The binder, a nanobody, covered the N-terminal strand and a neighbouring helical face of an HPF/RaiA family ribosome-associated protein from Mycoplasmoides. Every structure described here, and every gain, loss or lack of change in affinity, was estimated by computation rather than measured.

Target sequence: MTNLNLQIRWKNMDKDVLAEEYFYNKITKLLDFNFVNVDEKFKAEITYYAKSNKYKSSLSFAIKGRPDVHAKSNEYSNLQHSINELVEKTLDQLRRIKTQFKNN

Starting nanobody: DVQLVESGGGLVQPGGSLRLSCAYSGSIDSIIAMDWYRQAPGKERELVAGIYVWGSINADSTNYADSVKGRFTISRDSAKNTVYLQMNSLKPEDTAVYYCNAYRLIGGRIYRYWGQGTQVTVSS

Modelled complex:
């Protein structure tokens, strides 16, 4: 049974239930990469910046036989945009890693 | 847990159509998304189409691989607990075993479930 254990830390803000739902839906695609280490927790952080009224998100997790993957979004006034960019950047990194395994 | 049963595969000529069905049962209240994947001989399993089931904003939103856009349509009938893949204008490169997949969210964990697959063969 394959599962993905995600921990989300909410910094300088309360938990946003809709953003949490969106994040879980978007992150399912990480399970397409068999070198992602699902035995370790996926750690996310969503940060609110009151001065700019913007959000930033980050994600880190382990992969088999390599250093952990780290990704972060730019700052956005729309939290779902931050999460979407984060997930796309993460998938781009994973695709590049997958190509490296194939070329070896 | 969740059981997924695909049906509707078969042999079809190029340019033809098929509709695949994925019936889901069991602990279905926690399903957040369902996808169709396919795997051709000697190739990796690849995403074909997806539909979100859960989320006040994202429910029933769909997405498609570039290779099938405009030809394939994913849909859901919640009354029948079934997800469909309508495949039109089929090409020989669409030949594959098609798998239904579902994701459940339970206590911060995303669980993935697969069906047994249904063969689609497009032969000239």
């Amino acid at each position: 049974m394959t599962n993905l254990n995600l921990q989300i830390r909410w910094k300088n803000m309360d938990k946003d239930v809709l953003a949490e739902e969106y994040f879980y839906n978007k992150i399912t695609k990480l399970l397409d990469f068999n070198f992602v280490n699902v035995d370790e927790k996926f750690k996310a952080e969503i940060t609110y910046y009151a001065k700019s009224n913007k959000y930033k998100s980050s994600l880190s997790f382990a992969i088999k036989g390599r250093p952990d993957v780290h990704a972060k979004s730019n700052e956005y006034s729309n939290l779902q945009h931050s999460i979407n960019e984060l997930v796309e950047k993460t998938l781009d990194q994973l695709r590049r890693i997958k190509t490296q395994f194939k070329n070896n | 847990d969740v059981q997924l049963v695909e049906s509707g595969g078969g042999l079809v000529q190029p340019g033809g159509s098929l509709r695949l069905s994925c019936a889901y049962s069991g602990s279905i209240d926690s399903i957040i998304a369902m996808d169709w994947y396919r795997q051709a001989p000697g190739k990796e399993r690849e995403l074909v189409a997806g539909i979100y089931v859960w989320g006040s904003i994202n429910a029933d939103s769909t997405n498609y691989a570039d290779s099938v856009k405009g030809r394939f349509t994913i849909s859901r009938d919640s009354a029948k607990n079934t997800v469909y893949l309508q495949m039109n204008s089929l090409k020989p490169e669409d030949t594959a075993v098609y798998y239904c997949n579902a994701y459940r969210l339970i206590g911060g964990r995303i669980y993935r479930y697969w069906g047994q697959g249904t063969q689609v063969t497009v032969s000239s």

Numbering is sequential along each chain, not by an antibody scheme. In the starting model, the binder's CDR3 ran alongside target M1 to L6 and reached Y24, T28, L31 and D32 on the helix. CDR1 and CDR2 met the helix between E21 and K29, and the framework touched target K29, D32 and K98. All edits were in the binder, and each mutant was made from and compared with the incumbent, the best design at that point.

The mutant S56->K/G108->P was predicted to bind worse than the starting design. In CDR2, S56 had made a hydrogen bond involving backbone with target E21, whereas lysine found no lasting partner. Proline in CDR3 kept the main-chain bond to target L6. The lost bond or a stiffer loop could have been responsible.

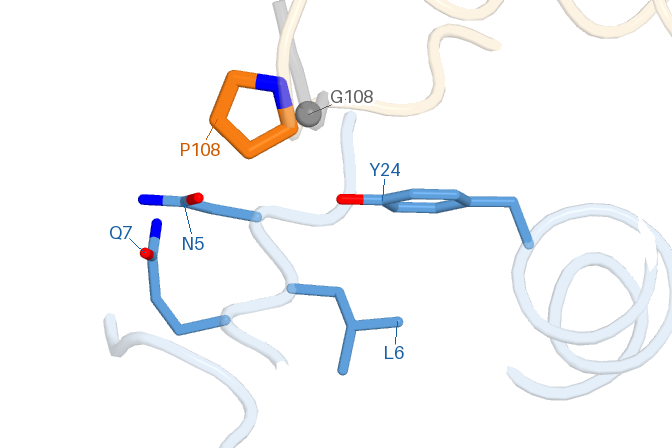
G108->P near target N5, L6, Q7 and Y24, with the old side chain gray, the new one orange and target residues blue. The close-ups each come from a single predicted structure, whose polar contacts are dashed; the text follows the consensus of the predictions, so the two can differ.

With Y103->H, predicted affinity was far lower. This CDR3 tyrosine had rested against target T28 and L31, and the mutant could not be placed reliably on the target. Histidine's smaller, more polar ring was probably a poor cover for these methyl-bearing side chains.

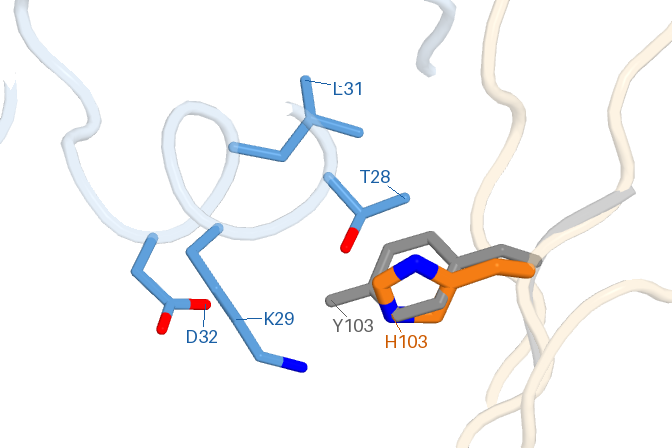
Y103->H, overlaid on the incumbent's pose, with target T28, K29, L31 and D32.

D35->Q was predicted to bind much worse. The CDR1 aspartate had formed a salt bridge with target K29, and its replacement left the binding mode uncertain. Glutamine is both neutral and longer, so either charge or fit might have mattered.

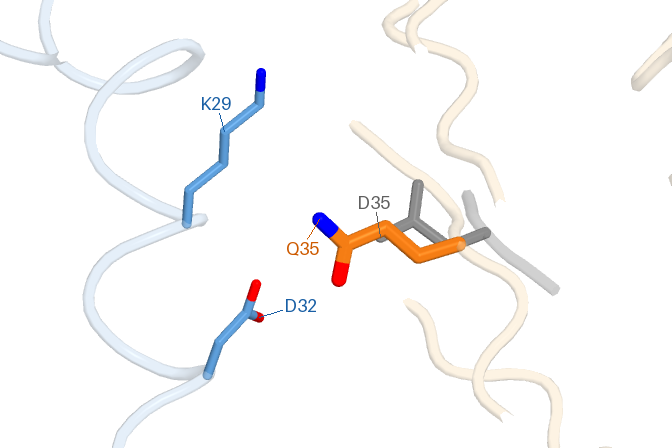
D35->Q beside target K29 and D32.

For R112->L, predicted affinity was much lower. This CDR3 arginine had paired its backbone with target T2, lain against L31 while hydrogen-bonding to its backbone, and formed a salt bridge with D32. No dependable complex emerged with leucine, plausibly because it offers neither the charge nor the side-chain donors.

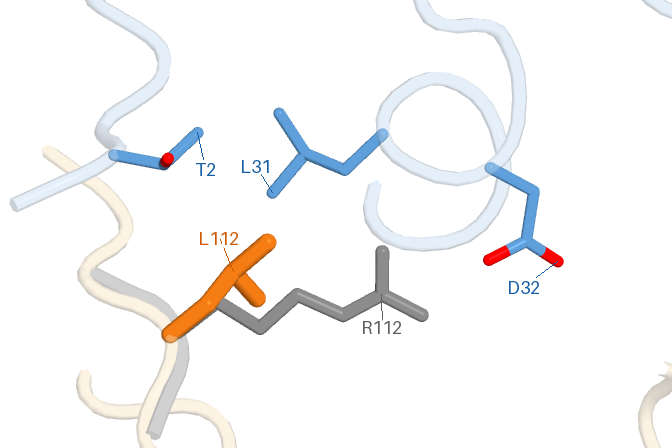
R112->L, overlaid on the incumbent's pose, with target T2, L31 and D32.

A33->N/G108->N was predicted to bind far better and became the incumbent. Alanine in CDR1 had made no persistent contact, but asparagine hydrogen-bonded to the backbone of target N25. N108 retained glycine's main-chain bond to target L6. The new polar link to the helix was a likely contributor, although neither edit was tested alone.

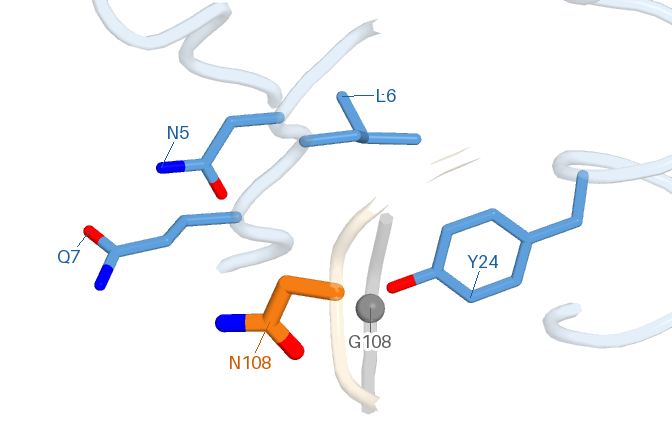
G108->N near target N5, L6, Q7 and Y24.

Predicted affinity was lower for I32->L/Y111->K. Leucine in CDR1 still met target Y24, while lysine in CDR3 kept tyrosine's contact with target N3 but not M1. Binder R109 also lost its hydrogen bond to N3. These losses apparently outweighed new hydrogen bonds from binder N33 and N108 to target N25 and N5, respectively, and added packing of binder I110 against target L4.

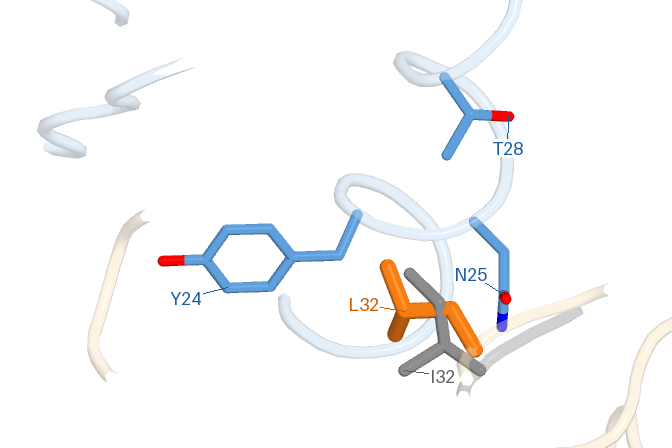
I32->L beside target Y24, N25 and T28.

The mutant Y103->F/R109->V was predicted to bind better, and both edits were carried forward. Phenylalanine covered target T28 and L31 as tyrosine had, suggesting that the hydroxyl was dispensable. In CDR3, valine gave up arginine's hydrogen bond to target N3 and lay against both N3 and N5, while binder R112 stopped packing against target L31. Valine favors extended backbones, which may have suited a loop paired with a strand.

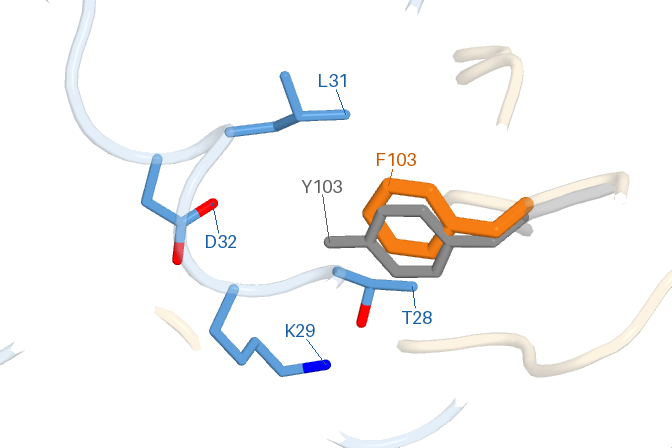
Y103->F with target T28, K29, L31 and D32.

W54->L gave a higher predicted affinity and joined the incumbent. The CDR2 leucine kept tryptophan's contact with target E21 but lost its backbone-mediated bond to N25. Binder I32 and N33 each gained a hydrogen bond to N25, so the smaller side chain may have let CDR1 settle against the helix. Meanwhile, binder D35 and L47 parted from target K29, and binder S56 from target E21. The D35 salt bridge was thus not essential here, and its loss alone might not explain the earlier glutamine result.

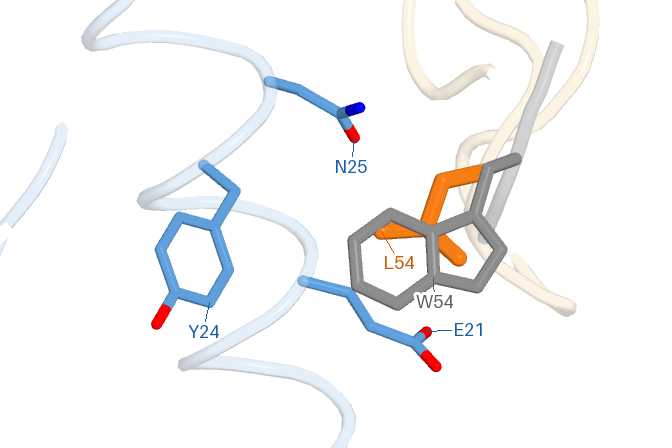
W54->L next to target E21, Y24 and N25.

N33->V/V109->R was predicted to bind much worse. N33 had been hydrogen-bonded to target N25 and T28, whereas valine merely sat against N25, and binder I32 lost its bond to that residue too. R109 regained its hydrogen bond to target N3, and the contacts with target K29 returned. These evidently did not compensate, perhaps because valine left polar groups on the helix without partners.

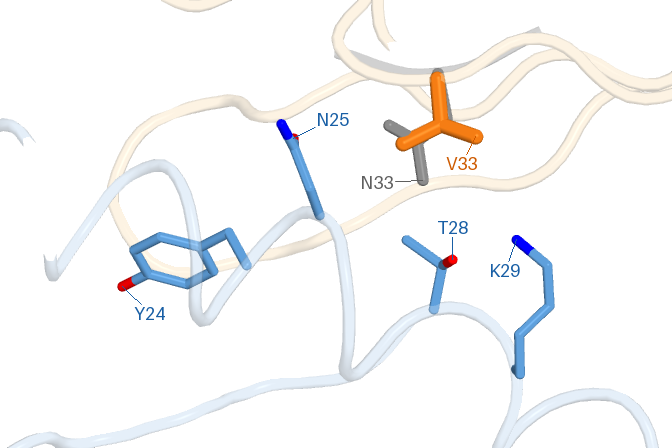
N33->V among target Y24, N25, T28 and K29.

Y52->R/G107->A had a far lower predicted affinity. Y52 in CDR2 had leaned on target N25, and G107 in CDR3 had only grazed target Y24. The mutant's placement was unreliable. Arginine may have been unwelcome near target K26 and K29, or alanine may have strained the loop.

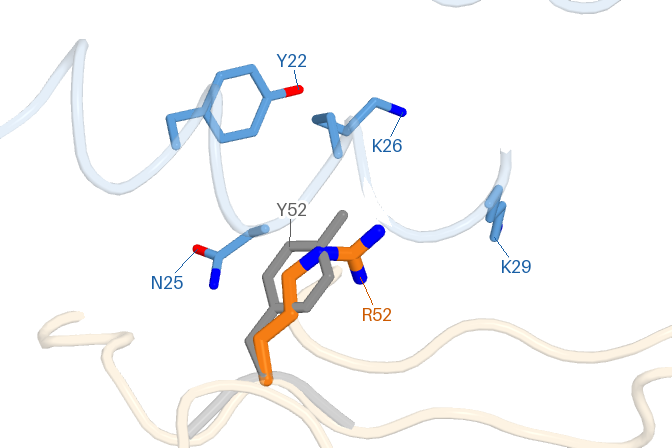
Y52->R, overlaid on the incumbent's pose, with target Y22, N25, K26 and K29.

Y52->L/Y111->I was predicted to bind far worse. The tyrosines had covered target N25 and target M1 and N3, respectively, and the mutant yielded no trustworthy binding mode. Branched aliphatic side chains may have been poor substitutes for flat rings at either site.

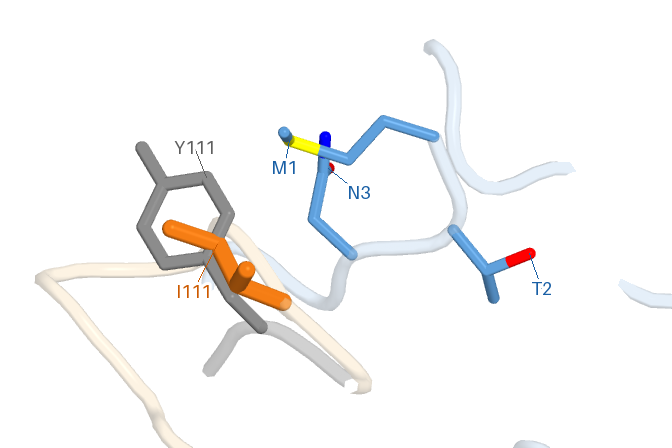
Y111->I, overlaid on the incumbent's pose, with target M1, T2 and N3.

With F103->L/V109->M, predicted affinity was much lower. The edits replaced the ring over target T28 and L31 and the compact valine over N3 and N5, and no well-defined complex resulted. Taken with the histidine mutant, this suggested that position 103 needed a six-membered aromatic ring, though methionine could have shared the blame.

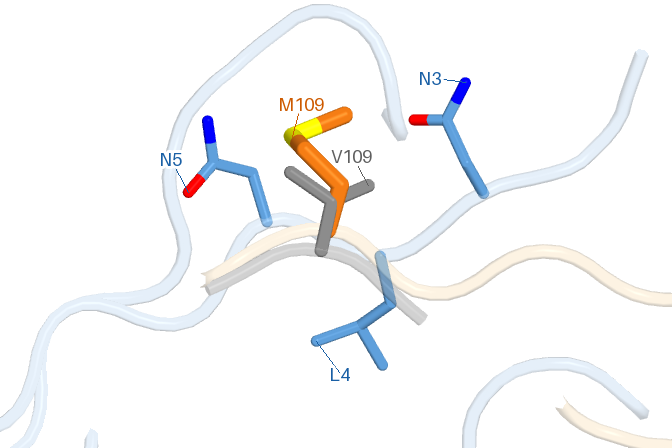
V109->M, overlaid on the incumbent's pose, with target N3, L4 and N5.

I57->F/R112->Y was predicted to bind much worse. I57 in CDR2 had touched target L18, and R112 had linked target T2, L31 and D32. The mutant could not be positioned with confidence. Tyrosine, like leucine, cannot form a salt bridge with D32, a plausible cause, while the effect of F57 remained unknown.

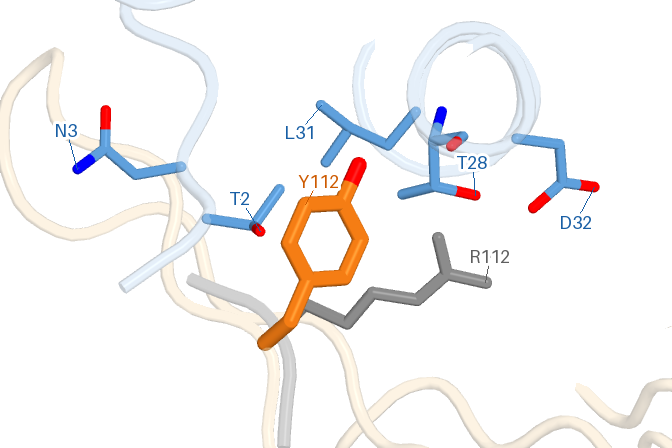
R112->Y, overlaid on the incumbent's pose, with target T2, N3, T28, L31 and D32.

Predicted affinity was far lower for Y52->W/I110->T. I110 in CDR3 had joined the two parts of the site, its backbone bonded to target L4 and its side chain against Y24 and T28. The mutant's contacts could not be established. Threonine may have been too small and polar there, or tryptophan too bulky beside target N25.

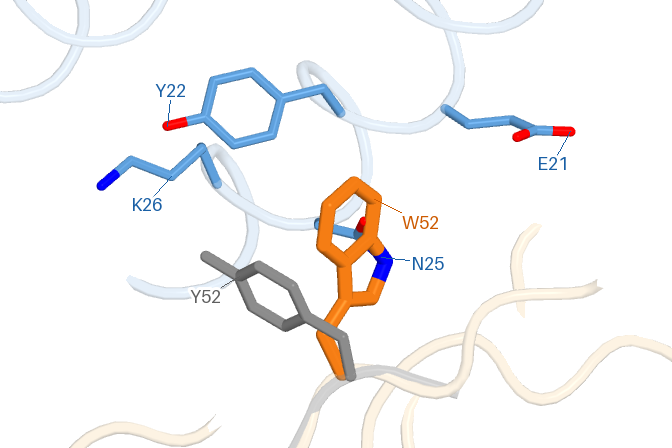
Y52->W, overlaid on the incumbent's pose, with target E21, Y22, N25 and K26.

The mutant N33->R/N108->F was predicted to bind far worse. Arginine only brushed target N25 and T28, without asparagine's hydrogen bonds, and binder I32 and L54 lost their links to target N25 and E21, respectively. F108 kept the main-chain bond and added packing against target L6 and Q7, while binder Y52 reached target K26 and S56 rebonded to target E21. The disrupted network around N25 probably outweighed these additions.

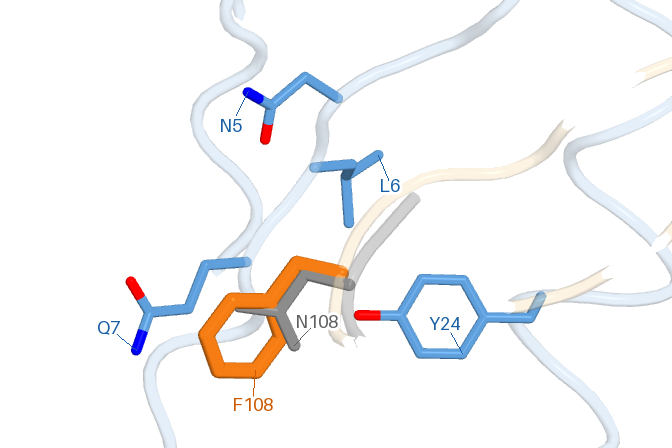
N108->F near target N5, L6, Q7 and Y24.

V109->R alone gave a lower predicted affinity. Arginine hydrogen-bonded to target N3 instead of packing against it and still touched N5, and binder S56 regained its bond to target E21. An exposed hydrogen bond from a flexible side chain may have been worth less than valine's compact fit. The decline was smaller than with N33->V/V109->R, implying that replacing N33 carried a cost of its own.

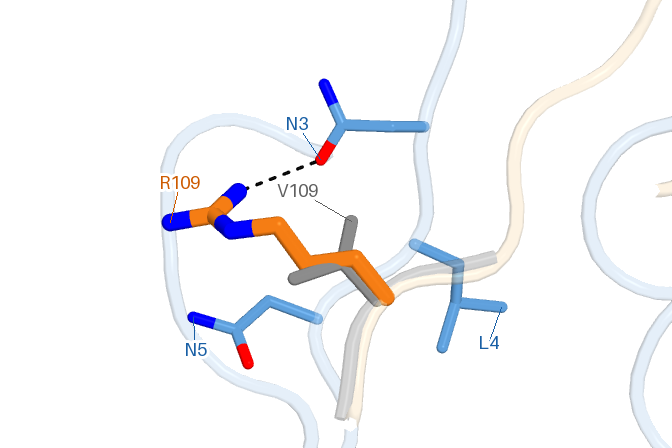
V109->R beside target N3, L4 and N5.

Y52->P/Y111->F was predicted to bind much worse. Proline scarcely reached target N25, and phenylalanine kept target N3 but lost M1. Binder I57 left target L18, although binder N108 gained a hydrogen bond to target Y24. Proline may have both uncovered N25 and distorted CDR2, but the edits were not separated.

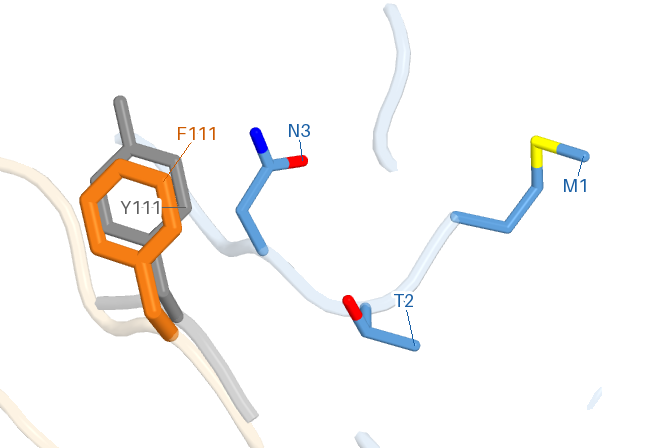
Y111->F with target M1, T2 and N3.

The best design overall carried A33->N/W54->L/Y103->F/G108->N/R109->V. It was predicted to bind far better than the starting nanobody, with a confidently modelled interface.

Final nanobody: DVQLVESGGGLVQPGGSLRLSCAYSGSIDSIINMDWYRQAPGKERELVAGIYVLGSINADSTNYADSVKGRFTISRDSAKNTVYLQMNSLKPEDTAVYYCNAFRLIGNVIYRYWGQGTQVTVSS

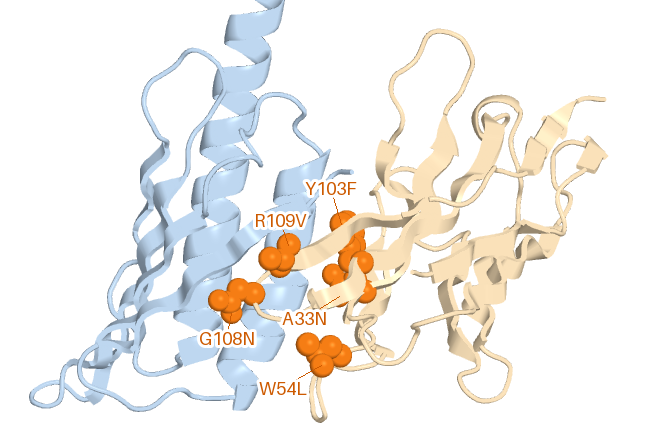
The whole final complex, with the target pale blue, the binder pale orange and side chains that differ from the start as orange spheres.

The predictions favored a binder that paired with the target's strand while gripping the adjacent helix. Binder positions 108, 110 and 112 supplied main-chain bonds to target L6, L4 and T2, and valine was preferred to arginine at 109. On the helix, the favored arrangement had a small polar asparagine at binder 33 bonding to target N25 and T28, leucine rather than tryptophan at 54 against target E21, phenylalanine or tyrosine at 103 over target T28 and L31, and arginine at 112 opposite target D32. Binder I32, L105 and I110 provided nonpolar cover for target Y24, and framework Y37 and E44 engaged target D32 and K98.

The predictions argued against removing the charge at binder 112, placing histidine at 103 or glutamine at 35, and trading N33 for a nonpolar or long charged side chain. Binder Y52, I110 and Y111 also appeared best retained, although they were only ever replaced alongside other edits. Extra contacts at the margins did not make up for disturbing these central positions.